The starting design is an antibody Fv directed at a DUF192 domain-containing protein from the Parcubacteria group. Every structure and binding effect here is a computer prediction, not a measurement.

Target: MGKTAIQVEIVKDAKAVQKGLSGRASLDPKGGMLFVFQESAIYRFWMPNMHFPIDIIWIDAEKKIIGISADVSNEFDPSNPRFYSSPLPARYVLEVNAGFAEKNGISVGDEVRFNNIE

Starting design: VH: QVQLVQSGGGVVQPGRSLKLSCLASGYTFTDHDMNWVKQRPGRGLEWIGRINLKVDFVHYNQDFKDRFTISRDKSKNTLYLQMNSLRPEDTAVYYCARDVKQALEDWGQGTLVTVSS VL: DIQMTQSPSTLSASVGDRVTITCKASENIDYALSWYQQKPGKAPKLLIYGALNLQTGVPSRFSGSGSGTDFTLTISSLQPDDFATYYCGQDYLASLTFGQGTKVEVK

Binder residues carry H: or L: for the heavy or light chain, target residues have no prefix, and numbering runs sequentially along each chain. The Fv sits mainly on target loops. CDR-H2 covers Ala41, Ile42, Leu88 and Pro89, H:Asp99 and L:Asp91 form salt bridges with Arg44, and CDR-H3 and the light chain surround Trp46. Each round is compared with the parent, the best design so far.

H:Phe57 rests on Ala41, Ile42 and Pro89, L:Asn28 on Gln18, and L:Leu52 on Pro78. With tyrosine, glutamine and phenylalanine in their respective places, is predicted binding stronger or weaker?

Weaker. The tyrosine adds a hydrogen bond to the Ser40 backbone, the glutamine stays on Gln18, and the phenylalanine also reaches Ser79. However, H:Gln102 stops packing against Trp46, which may outweigh those gains.

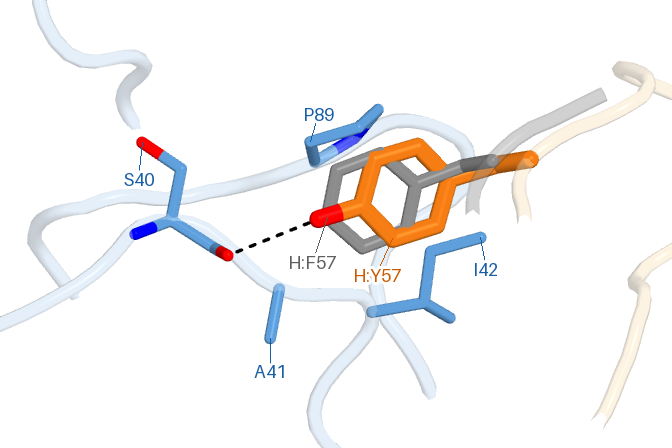
Tyrosine in place of H:Phe57 beside Ser40, Ala41, Ile42 and Pro89, with the old side chain gray, the new one orange and the target blue. Each close-up shows one of several predicted models, with close polar atoms joined by dashes; the discussion ignores those that don't recur across predictions.

H:Gln102 lies against Arg44, Trp46 and Phe83 and hydrogen-bonds to Trp46. Does leucine in its place make the modelled association less stable?

No, stability is about the same, and the parent stays. Leucine touches the same residues without the hydrogen bond, suggesting that nonpolar packing can substitute for it.

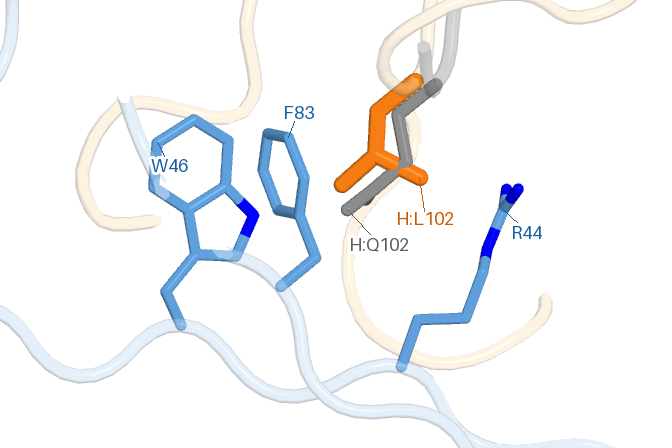
Leucine in place of H:Gln102, with Arg44, Trp46 and Phe83.

Does methionine in place of L:Ala32, which touches Trp46, favour or disfavour binding?

It disfavours binding, by prediction. Methionine reaches Phe83 as well, but H:Gln102 and L:Tyr92 lose their packing on Trp46. The longer side chain probably crowds its neighbours.

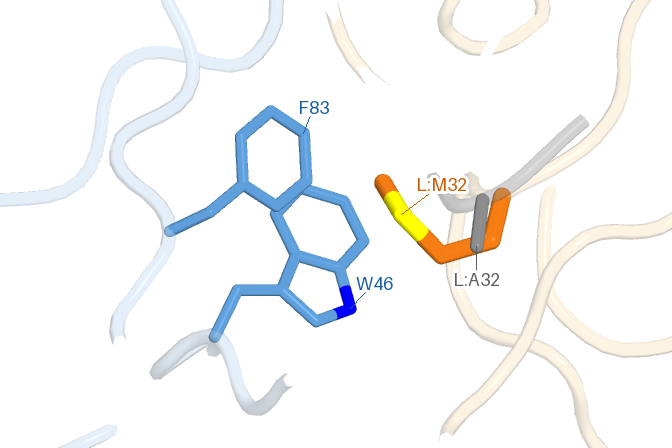
Methionine in place of L:Ala32, with Trp46 and Phe83.

Would serine in place of H:Phe57, on its Ala41, Ile42 and Pro89 patch, plus glycine in place of L:Ala94, on Tyr43, bind less well than the parent?

Yes, less well in the model. Serine only grazes Ile42 and Pro89, glycine leaves Tyr43, and L:Asn28 loses Gln18. Both replacements remove nonpolar surface, so either could be responsible.

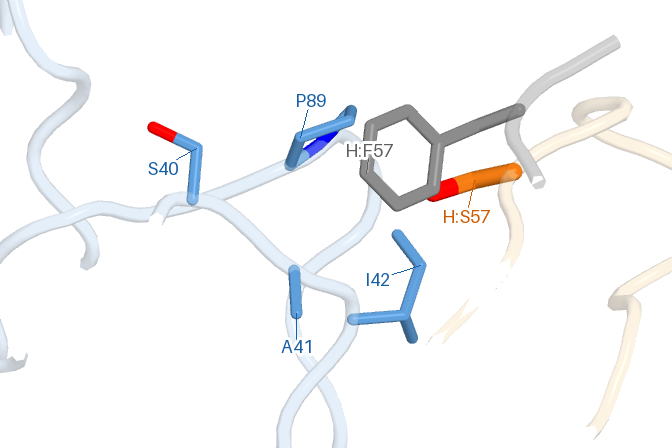
Serine in place of H:Phe57, with Ser40, Ala41, Ile42 and Pro89.

Is a variant with phenylalanine in place of H:Gln102, beside Arg44, Trp46 and Phe83, and tyrosine in place of L:Asn28, beside Gln18, a stronger or weaker binder?

Neither, it is predicted to be on par with the parent, which stays. Phenylalanine keeps the packing but not the hydrogen bond, and tyrosine extends to Lys19. The rings seem to fit without adding a net benefit.

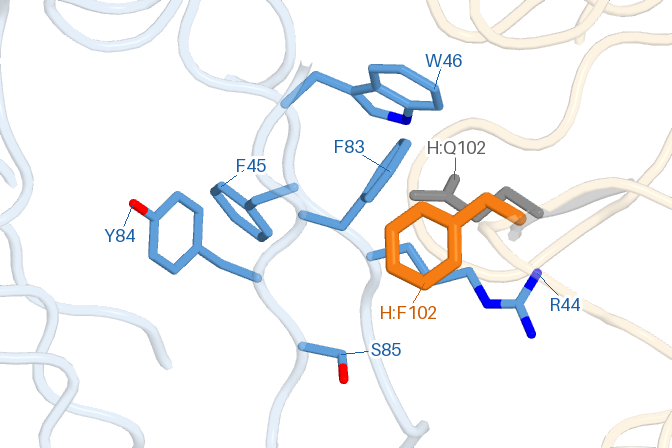
Phenylalanine in place of H:Gln102, with Arg44, Phe45, Trp46 and Phe83.

Does glutamate in place of H:Asp33, which only brushes Arg44, make the association less stable?

No, computed stability is about the same, so the parent is kept. Glutamate forms a salt bridge with Arg44, but that arginine already has acidic partners and may gain little from another.

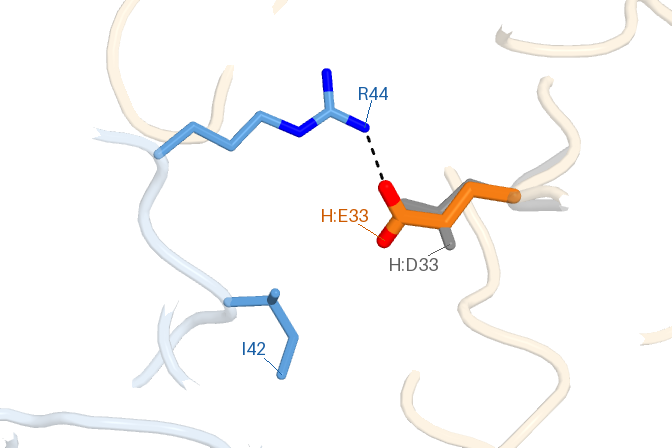
Glutamate in place of H:Asp33, with Ile42 and Arg44.

H:Gln102 meets Arg44, Trp46 and Phe83, L:Asn53 touches Ser79 and hydrogen-bonds to the Pro78 backbone, and L:Ser95 has no steady contact. Do leucine, valine and lysine in their respective places favour or disfavour binding?

They favour predicted binding, and this variant becomes the parent. Leucine keeps the packing, valine lies on Pro78 and Pro81, and lysine forms a salt bridge with Glu39. Since leucine alone made little difference, the gain probably involves valine's nonpolar fit, the new charge pair, or both.

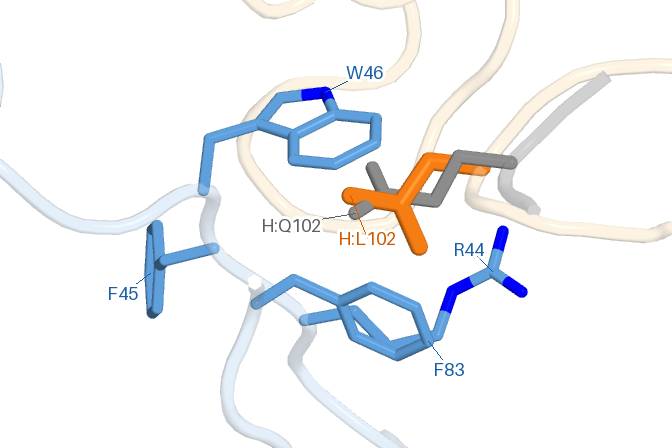
Leucine in place of H:Gln102, with Arg44, Phe45, Trp46 and Phe83.

H:Asn52 touches Ile42, L:Tyr31 covers Trp46 and Phe76, and L:Val53 sits on Pro78 and Pro81. With leucine, methionine and serine in their respective places, would the variant bind less well?

Yes, it is predicted to bind far less well. No reliable pose emerges, so contacts cannot explain the result. Losing an aromatic ring beside Trp46 is only one possible cause.

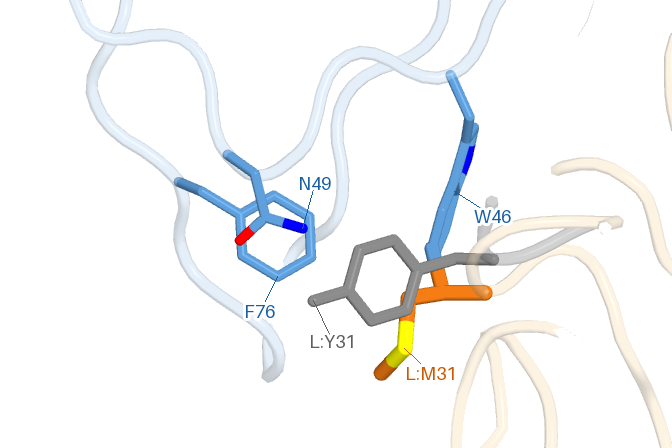
Methionine in place of L:Tyr31, with Trp46, Asn49 and Phe76.

Does asparagine in place of H:Lys101, which skims Trp46 and Phe83, give a stronger or weaker binder?

Stronger, by prediction, making this the new parent. Asparagine settles against Trp46. A shorter, neutral side chain may fit better here, and it removes a positive charge from the loop that meets Arg44.

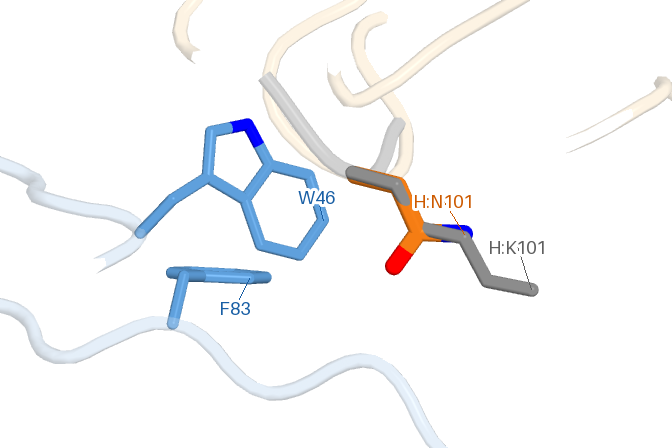
Asparagine in place of H:Lys101, with Trp46 and Phe83.

In this parent H:Asp33 forms a salt bridge with Arg44, while H:Leu102 contacts Arg44, Trp46 and Phe83. Do proline and isoleucine in their respective places make the association less stable?

No, the modelled association becomes more stable, and both are carried forward. Proline hardly touches Arg44, and isoleucine keeps leucine's partners. The contacts do not explain the gain, though a stiffer CDR-H1 or a closer fit from isoleucine might.

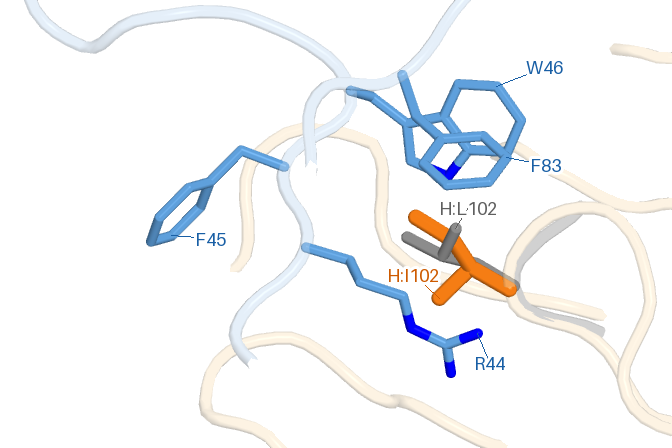
Isoleucine in place of H:Leu102, with Arg44, Phase45's neighbour Trp46 and Phe83.

Does leucine in place of H:Pro33, at the fringe of Arg44, favour or disfavour binding?

It disfavours computed binding. Leucine makes just as little contact, so the difference may lie in proline's compact shape or its restraint on the backbone.

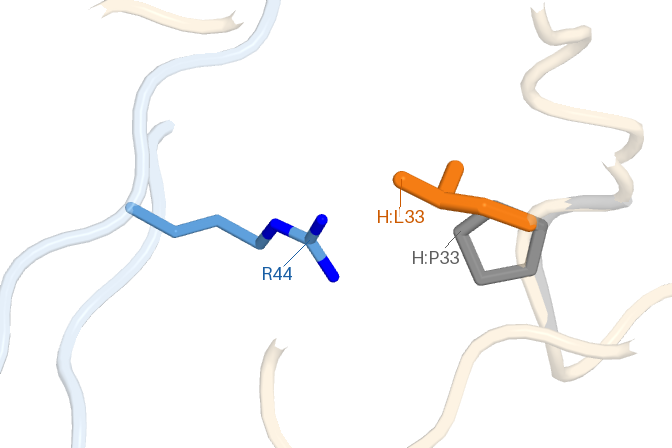
Leucine in place of H:Pro33 near Arg44, with the old binder laid onto the new pose.

Would isoleucine in place of L:Val53, which rests on Pro78 and Pro81, bind less well?

No, about as well in the prediction, and valine stays. Isoleucine covers the same prolines, while H:Phe57 slips off Ile42. The extra carbon appears to offer little.

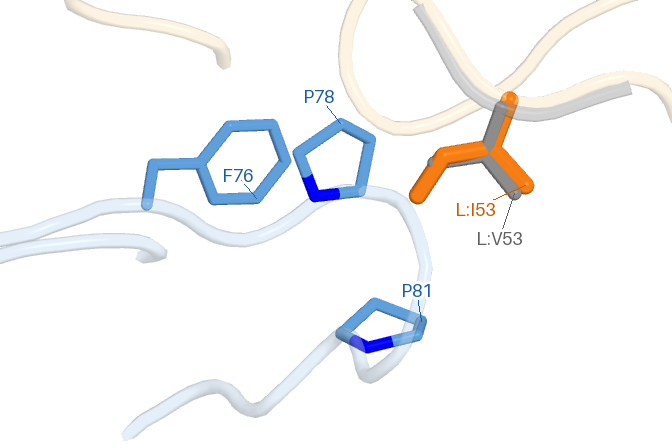
Isoleucine in place of L:Val53, with Phe76, Pro78 and Pro81.

H:Asn52 contacts Ile42, H:Asn101 contacts Trp46, and L:Leu52 lies on Phe76 and Pro78. With glutamine, glycine and threonine in their respective places, is binding stronger or weaker?

Far weaker, as modelled. Glutamine stays on Ile42, glycine's backbone hydrogen-bonds to Arg44, and threonine bonds to the Pro78 backbone. Yet positions H:101 and L:49 lose Trp46, L:52 loses Phe76, and H:Ile102 leaves Arg44. The new hydrogen bonds probably cannot repay that lost packing.

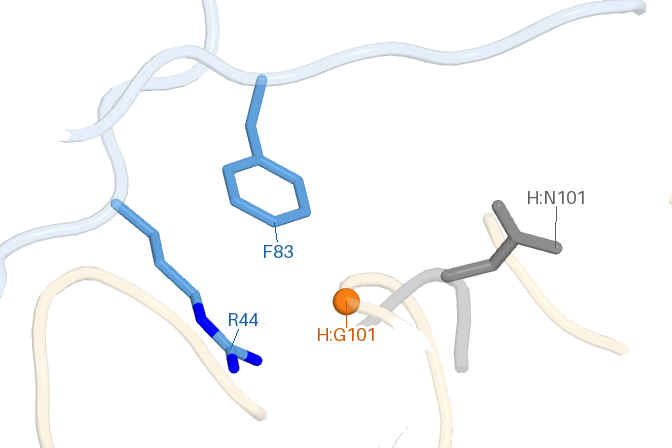
Glycine in place of H:Asn101 near Arg44 and Phe83, with the old binder laid onto the new pose.

L:Val53 sits on Pro78 and Pro81, L:Asp91 pairs with Arg44, and L:Tyr92 touches Phe45. Do tryptophan, threonine and phenylalanine in their respective places make the association less stable?

Yes, the predicted association becomes far less stable. Tryptophan reaches Trp46 and Phe76, threonine gives up the salt bridge, and phenylalanine shifts to Val17 and Gln18. H:Asn101 also loses Trp46. The missing charge and tryptophan's bulk are plausible causes that this round cannot separate.

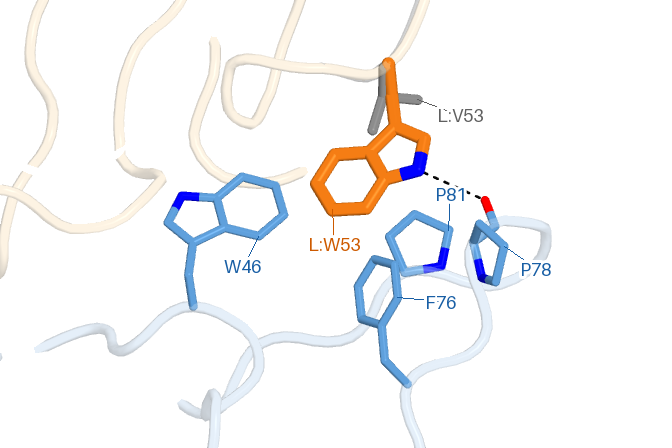
Tryptophan in place of L:Val53 near Trp46, Phe76, Pro78 and Pro81, with the old binder laid onto the new pose.

The best design overall carries H:Pro33, H:Asn101, H:Ile102, L:Val53 and L:Lys95. It is predicted to bind far better than the start, with a confidently modelled interface.

Final design: VH: QVQLVQSGGGVVQPGRSLKLSCLASGYTFTDHPMNWVKQRPGRGLEWIGRINLKVDFVHYNQDFKDRFTISRDKSKNTLYLQMNSLRPEDTAVYYCARDVNIALEDWGQGTLVTVSS VL: DIQMTQSPSTLSASVGDRVTITCKASENIDYALSWYQQKPGKAPKLLIYGALVLQTGVPSRFSGSGSGTDFTLTISSLQPDDFATYYCGQDYLAKLTFGQGTKVEVK

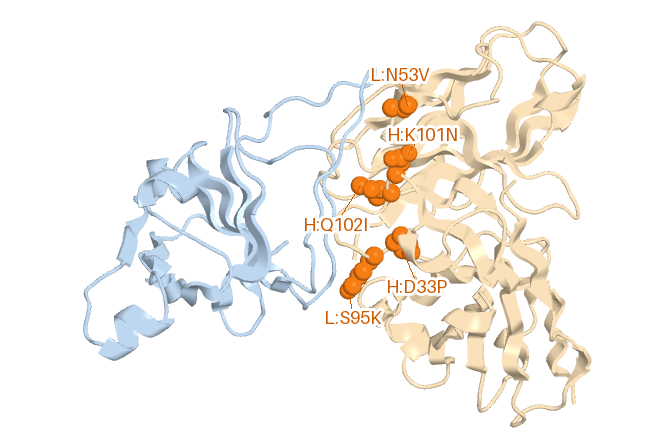
The final complex, with the target pale blue, the binder pale orange and the side chains that differ from the start as orange spheres.

What does this target want from a binder?

The predictions favour close packing around Trp46, from neutral asparagine at H:101, a hydrophobic side chain such as isoleucine at H:102 and tyrosine at L:31, with L:32 kept small. The best design offers Arg44 acidic partners at H:99 and L:91, and Glu39 a lysine at L:95. At H:33, proline is preferred to leucine, and a salt bridge appears dispensable. The nonpolar patches seem to suit phenylalanine at H:57, alanine at L:94, leucine at L:52 and valine or isoleucine at L:53, although several of these were changed only in combination. The predictions argue against crowding Trp46, stripping away nonpolar surface, or giving up packing for an extra hydrogen bond.